The target is a bacterial BLUF domain-containing protein, or possibly one domain of it. The site lies mostly on its beta strands, where aromatic and aliphatic side chains form a hydrophobic surface, with some polar and charged residues alongside.

Target sequence: MHHIIYLSLAVKPFTSEQLEKLLAVARRRNTELAITGILFYGNERFLQVLEGEEEAVRAVYASIKRDPRHQNIITYANKPITQRAFTLP

Starting nanobody: DVQLVESGGGLVQAGGSLGLSCAASGTSGFILIAGWYRQAPGKQREMVATSEIFGQTKYADSAKGRFTISRDNAKNTVYLQMNSLKPEDTAVYYCNYGILNPDTGLRNYWGQGTQVTVSS

Modelled complex:
């Protein structure tokens, strides 16, 4: 079991509709990969926790880092954990 | 170790105002959610107001328009400004912090409570 925690800056402010679309895609992907976590957005910033199998979590984070809709990504954690903290994708 | 210290409770006349604060010490994580809950004698503890890390807030119907939650992230402190107080607001008020530590995960912490008494 592995987690990644990161903060990033949105390139442009997300509207509520844009955020809902982002969340829908993320939840579908995370469910398929057995990834759980949480995503916060505000003040043009994202804070996200991803939990799951190491390869899956690292692959998703690599894709997240390539996403042009945000920048200035800071990784706060990228390491093994003993158990999940979140139940929802 | 995380410790929460509430302050600002007391006795106030109906229609008055009171400000509560709750400071967290010993944390090295992210305060994802901070909030205020209350429990009156013989009743269950209920949510009053919550504030998420990026400023989104939620209020109980009984608090809307009268109470304002705010956060000072630099001081790891959450505040509750209570205006237009009513006798039914009499309760012990508790703060709750959901803290995400990068090393140990998500945990909830409760303060010891501060008494608010509103006299008619």
């Amino acid at each position: 079991m592995h987690h990644i925690i990161y903060l990033s800056l949105a390139v442009k402010p997300f509207t509520s509709e844009q955020l809902e679309k982002l969340l829908a895609v993320a939840r579908r992907r995370n469910t398929e990969l057995a990834i759980t976590g949480i995503l916060f957005y505000g003040n043009e910033r994202f804070l996200q926790v991803l939990e799951g199998e190491e390869e899956a979590v690292r692959a998703v984070y690599a894709s997240i880092k390539r996403d042009p809709r945000h920048q200035n990504i800071i990784t706060y954690a990228n390491k093994p954990i003993t158990q999940r903290a979140f139940t929802l994708p | 170790d995380v410790q929460l210290v509430e302050s600002g409770g007391g006795l106030v006349q109906a229609g008055g105002s009171l400000g509560l604060s709750c400071a967290a010490s010993g944390t090295s994580g992210f305060i994802l959610i901070a909030g205020w809950y209350r429990q009156a004698p013989g009743k269950q503890r209920e949510m009053v107001a919550t504030s998420e890390i990026f400023g989104q807030t939620k209020y109980a119907d009984s608090a809307k328009g009268r109470f304002t939650i705010s956060r000072d992230n630099a001081k790891n402190t959450v505040y509750l400004q209570m205006n237009s107080l009513k006798p039914e607001d009499t309760a012990v008020y508790y703060c709750n912090y959901g803290i995400l530590n990068p090393d140990t995960g998500l945990r909830n912490y409760w303060g010891q409570g501060t008494q608010v008494t509103v006299s008619s």

Numbering is sequential along each chain, rather than following an antibody scheme. At the start, F30 in the nanobody's CDR1 loop lay against target L47 and Y76, while binder L32, E52, I53 and F54 gathered around target F40. CDR3 reached target H3, I5, K79 and F86. All structures and outcomes here are computed predictions, untested in the lab.

## Round 1: E52K, F54Y, L106D

The E52K, F54Y and L106D variant was dropped, with worse predicted binding. In the parent sequence, E52 met target F40, L106 met target F86, and F54 nestled among target F40, Y41, G42, R45, F46 and L47. The variant could not be placed reliably, so the charge reversal, added hydroxyl and new acid all remained suspects.

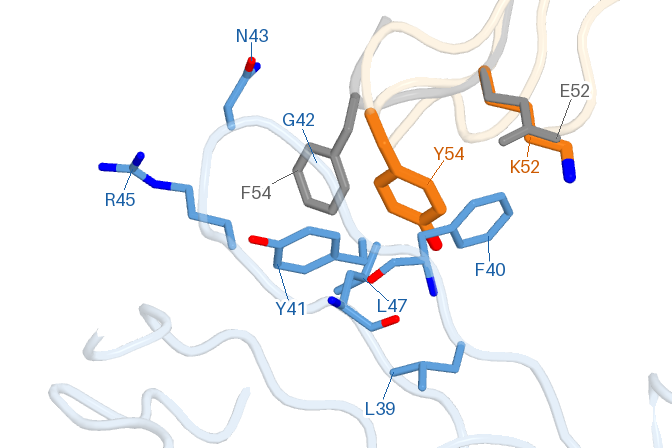
F54Y and E52K overlaid on the parent's pose near target F40, Y41 and R45, with old side chains gray, new ones orange and target residues blue. Each close-up shows one of several predicted models, with close polar atoms joined by dashes; the description keeps to bonds found in a majority of the models.

## Round 2: I33Y

For I33Y, the prediction was unchanged binding. Binder I33 had no steady contact. Tyrosine grazed target F40, while binder F30 lost touch with target L47. The change was not kept.

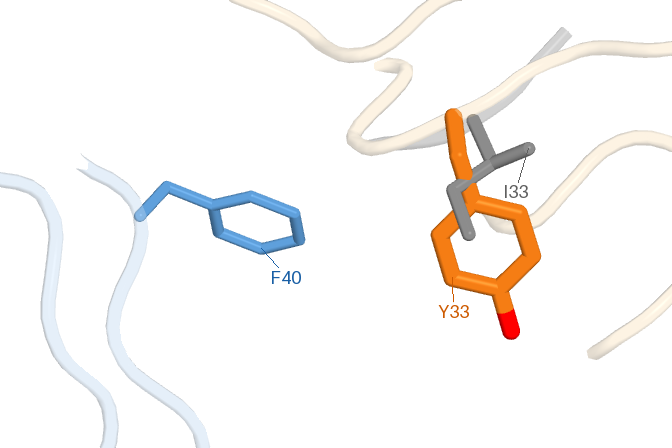
I33Y beside target F40.

## Round 3: F30I

The short version for F30I: likely no change in binding. Isoleucine still met target L47 and Y76, and binder L32 gained contact with target L47, suggesting that an aromatic ring was dispensable here. The parent sequence kept F30.

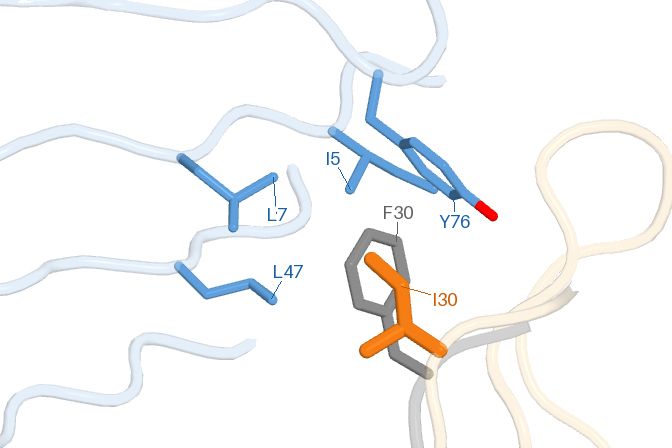
F30I with target I5, L7, L47 and Y76.

## Round 4: F30D

The computed verdict on F30D was detrimental, and it was discarded. Where phenylalanine had rested on target L47 and Y76, aspartate left no dependable binding arrangement. Burying a charge against those side chains was probably costly.

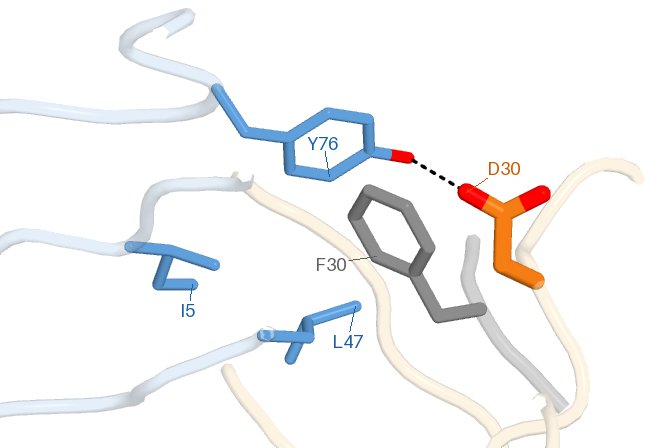
F30D near target I5, L47 and Y76.

## Round 5: F54L

The F54L variant was rejected, as it was expected to bind worse. Phenylalanine had fitted against target F40 to G42 and R45 to L47, whereas the variant's placement was uncertain. Leucine is also hydrophobic, so the ring's size and flatness probably mattered.

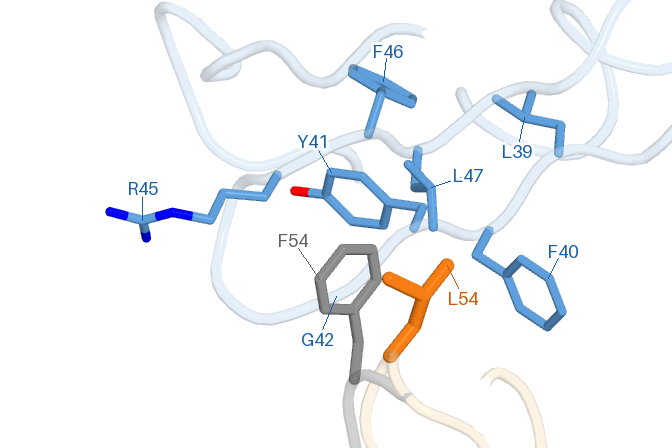
F54L overlaid on the parent's pose, with target F40, Y41, F46 and L47.

## Round 6: L32F, L100Q, L106F

With L32F, L100Q and L106F, predicted binding weakened, and the parent sequence stood. The leucines had touched target F40, I5 and F86, respectively, but no convincing complex emerged afterward. Added bulk or glutamine's polarity could have been responsible.

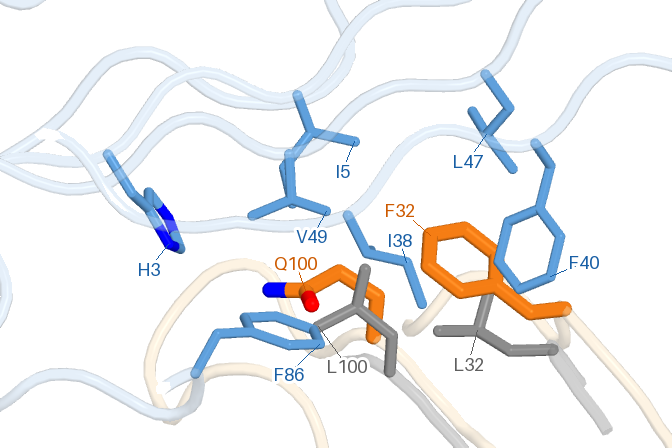
L32F and L100Q among target I5, F40, L47 and V49.

## Round 7: F30M

In short, F30M was predicted to bind better. Methionine kept the contacts with target L47 and Y76, while binder L32, I33 and P102 gained contacts with target L47, F40 and Y76, respectively. Its flexible chain may have let the loops settle closer. M30 entered the parent sequence.

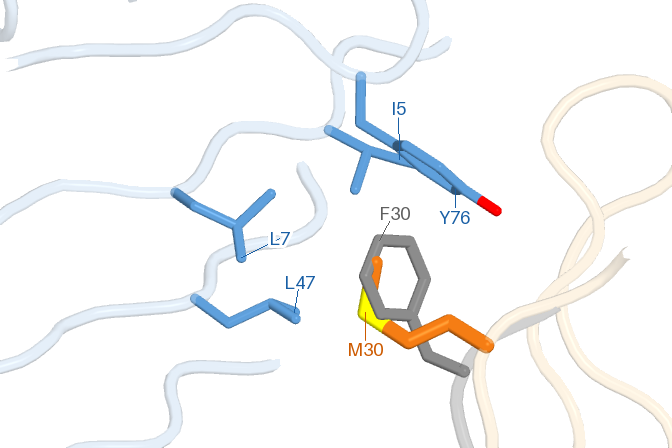
F30M with target I5, L7, L47 and Y76.

## Round 8: I33Y

On this parent sequence, I33Y was computed to be inconsequential. Isoleucine now leaned on target F40, and tyrosine gave up that contact, apparently at little cost. I33 stayed.

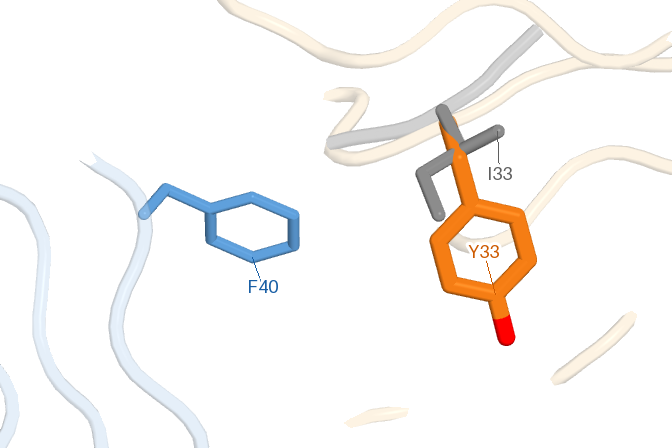
I33Y next to target F40.

## Round 9: L100W

The L100W variant was dropped, with far worse predicted binding. In CDR3, leucine had sat against target I5 and V49; with tryptophan, the nanobody had no clear placement. The double ring was probably too large for that space.

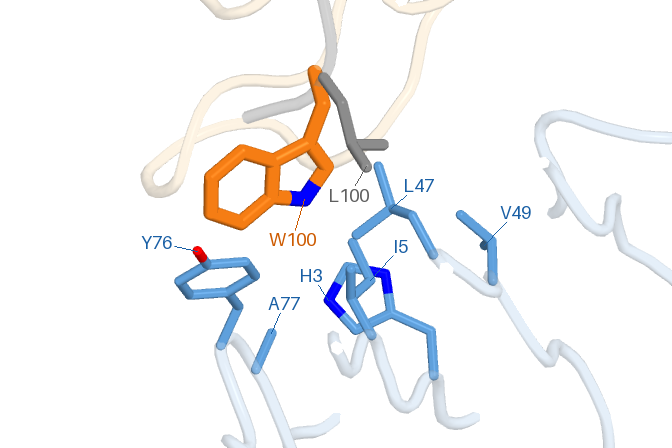
L100W amid target H3, I5, V49 and Y76.

## Round 10: L106A

For L106A, the prediction was improved binding, and the parent sequence took the change. Alanine in CDR3 still touched target F86, although binder I33 lost its contact with target F40. A smaller side chain may have fitted more easily, but the contacts alone did not explain the gain.

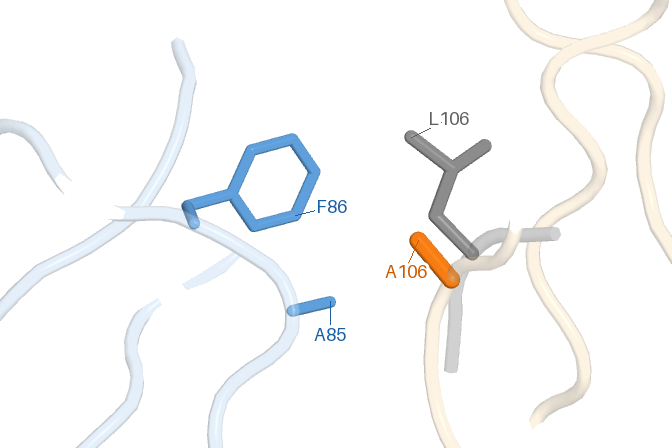
L106A beside target A85 and F86.

## Round 11: L32G, D103P, T104V

The short version for L32G, D103P and T104V: likely far worse binding, so none was kept. Binder L32 had contacted target F40 and L47, D103 had formed a salt bridge with target K79, and T104 had brushed target I81. The variant could not be positioned confidently. Lost packing, lost charge pairing or altered loop shapes were all plausible causes.

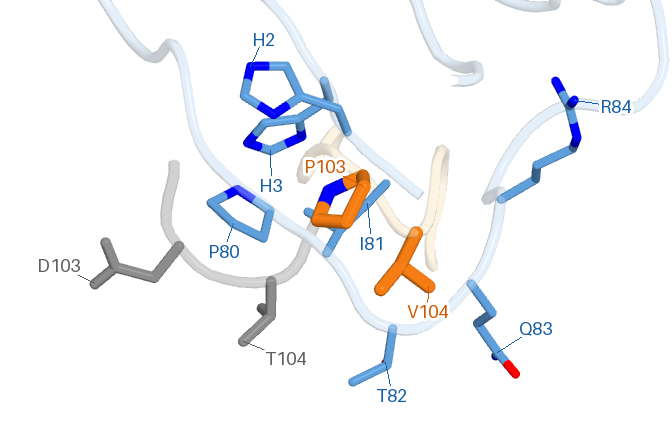
D103P and T104V overlaid on the parent's pose near target H3, P80 and I81.

## Round 12: I33Y

This time, the computed verdict on I33Y was detrimental, and I33 remained. Isoleucine had no steady contact, and tyrosine only skimmed target F40, which did not explain the loss. A previously neutral change seemed to depend on the surrounding sequence.

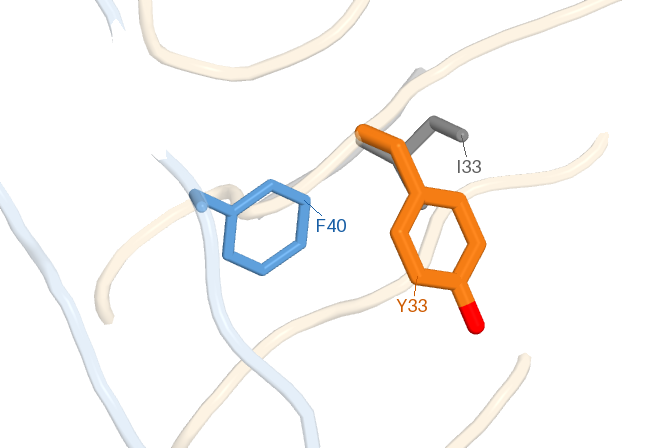
I33Y alongside target F40.

## Round 13: I53S, F54Y, P102T

The I53S, F54Y and P102T variant was discarded, with far worse binding expected. Binder I53 had rested on target F40, and F54 had occupied its usual patch. Backbone hydrogen bonds had linked F54 to target N43 and P102 to target H3. No reliable complex remained, and the individual effects could not be separated.

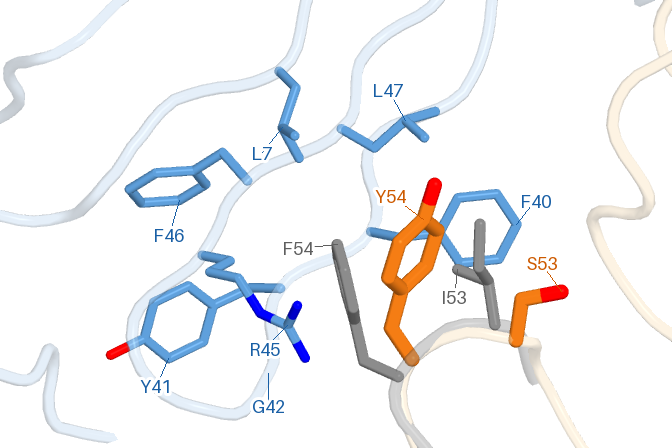
F54Y and I53S overlaid on the parent's pose by target F40, Y41 and L47.

## Round 14: L32Q, E52G, F54L

With L32Q, E52G and F54L, predicted binding weakened sharply, leaving the parent sequence in place. All three original residues had met target F40, and the variant lacked a credible placement. F54L had already hurt alone, and removing more nonpolar surface probably compounded it.

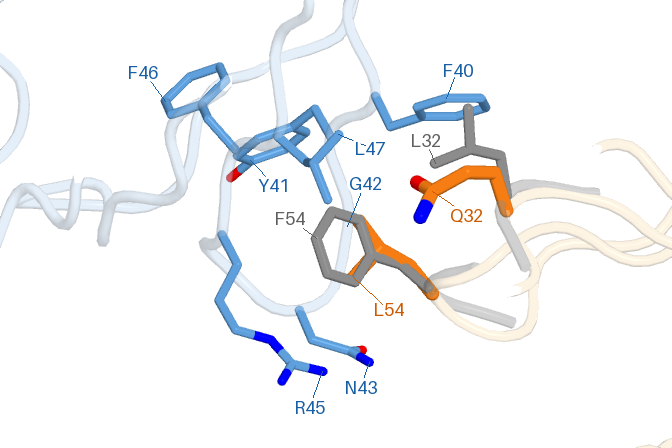
F54L and L32Q overlaid on the parent's pose around target F40, N43 and L47.

## Round 15: E52I, I53W, P102F

In brief, E52I, I53W and P102F were predicted to bind far worse together and were set aside. Binder E52 and I53 had touched target F40, and P102 had hydrogen-bonded through the backbone to target H3. The new arrangement was uncertain. Even on a hydrophobic site, large rings may have caused crowding.

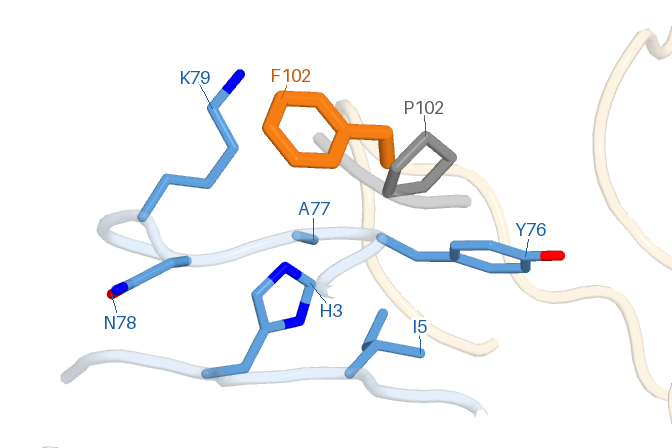
P102F overlaid on the parent's pose near target H3, Y76 and K79.

## Round 16: M30V, F54Y, P102L

The computed verdict on M30V, F54Y and P102L was strongly detrimental, so none carried forward. M30 had lain against target L47 and Y76, F54 against the patch around target F40, and P102 beside target H3. The variant found no dependable fit. Every combination containing F54Y had fared badly, though none isolated it.

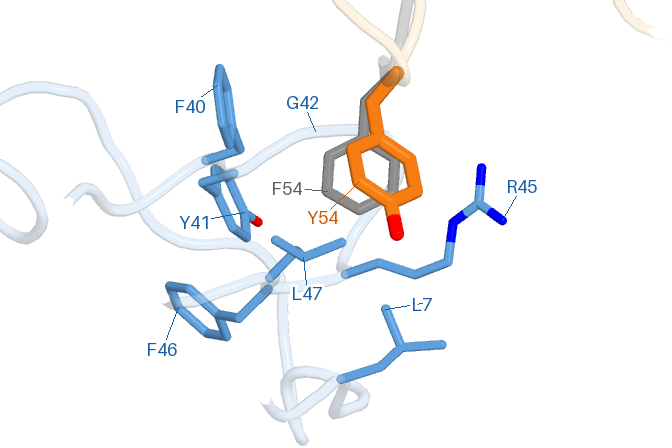
F54Y overlaid on the parent's pose among target F40, G42, R45 and L47.

## Round 17: A34M, G98T, T104I

The A34M, G98T and T104I variant was a keeper, predicted to bind better. Binder positions 34 and 98 made no steady target contact before or after. I104 brushed target H3 as well as I81, which threonine had already grazed, and binder I33 regained target F40. The changes may have supported the loops indirectly, but none could be credited alone. All three joined the parent sequence.

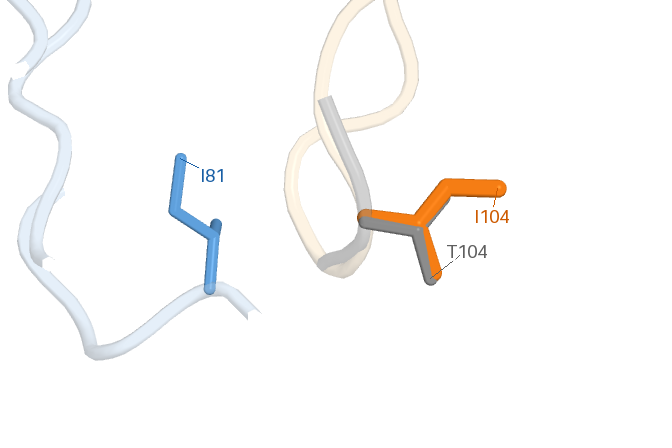
T104I beside target I81.

## Round 18: M30F

For M30F, the prediction was weaker binding, and M30 stayed. Both side chains met target L47 and Y76, so the contacts did not explain the difference, but the reversal agreed with round 7.

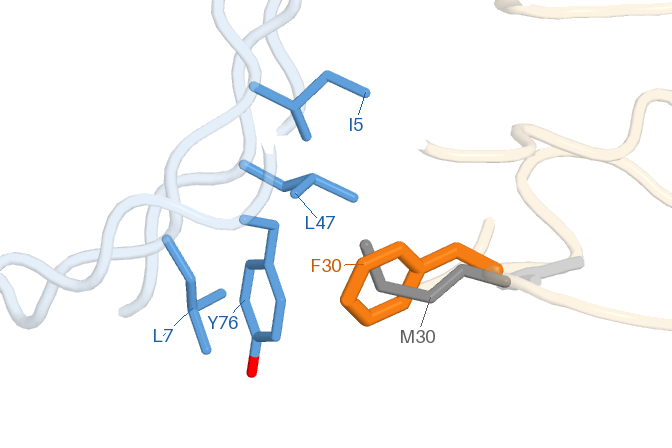
M30F with target I5, L7, L47 and Y76.

## What this target wants

The best design came from round 17 and carried F30M, A34M, G98T, T104I and L106A. Its predicted binding was far better than the start's, with a confidently modelled interface.

Final sequence: DVQLVESGGGLVQAGGSLGLSCAASGTSGMILIMGWYRQAPGKQREMVATSEIFGQTKYADSAKGRFTISRDNAKNTVYLQMNSLKPEDTAVYYCNYTILNPDIGARNYWGQGTQVTVSS

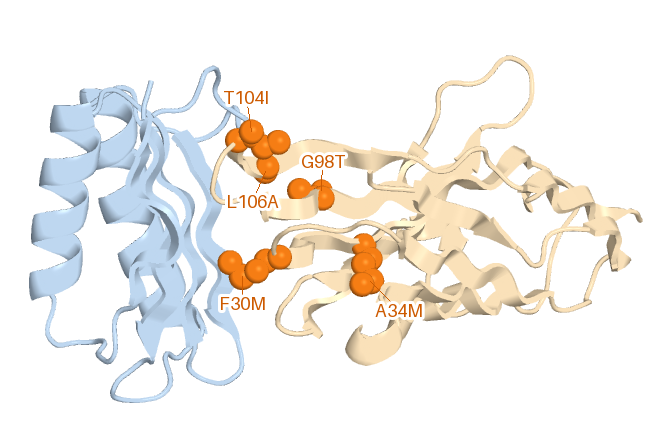
The final complex, with the target pale blue, the binder pale orange and side chains that differ from the start as orange spheres.

The predictions favored hydrophobic side chains of well-matched size. Against target L47 and Y76, binder position 30 did best with methionine, while isoleucine and phenylalanine were comparable to each other. Position 54 preferred phenylalanine to leucine beside target F40 to G42 and R45 to L47. Position 100 preferred leucine to tryptophan against target I5 and V49, and alanine beat leucine at 106, next to target F86.

The favored design also kept L32, I33, E52 and I53 around target F40, P102's backbone hydrogen bond to target H3, and D103's salt bridge to target K79. Apart from I33, these were only changed in groups, so their individual needs remained uncertain. The predictions argued against aspartate at 30, leucine at 54 and especially tryptophan at 100, while tyrosine at 33 was neutral at best.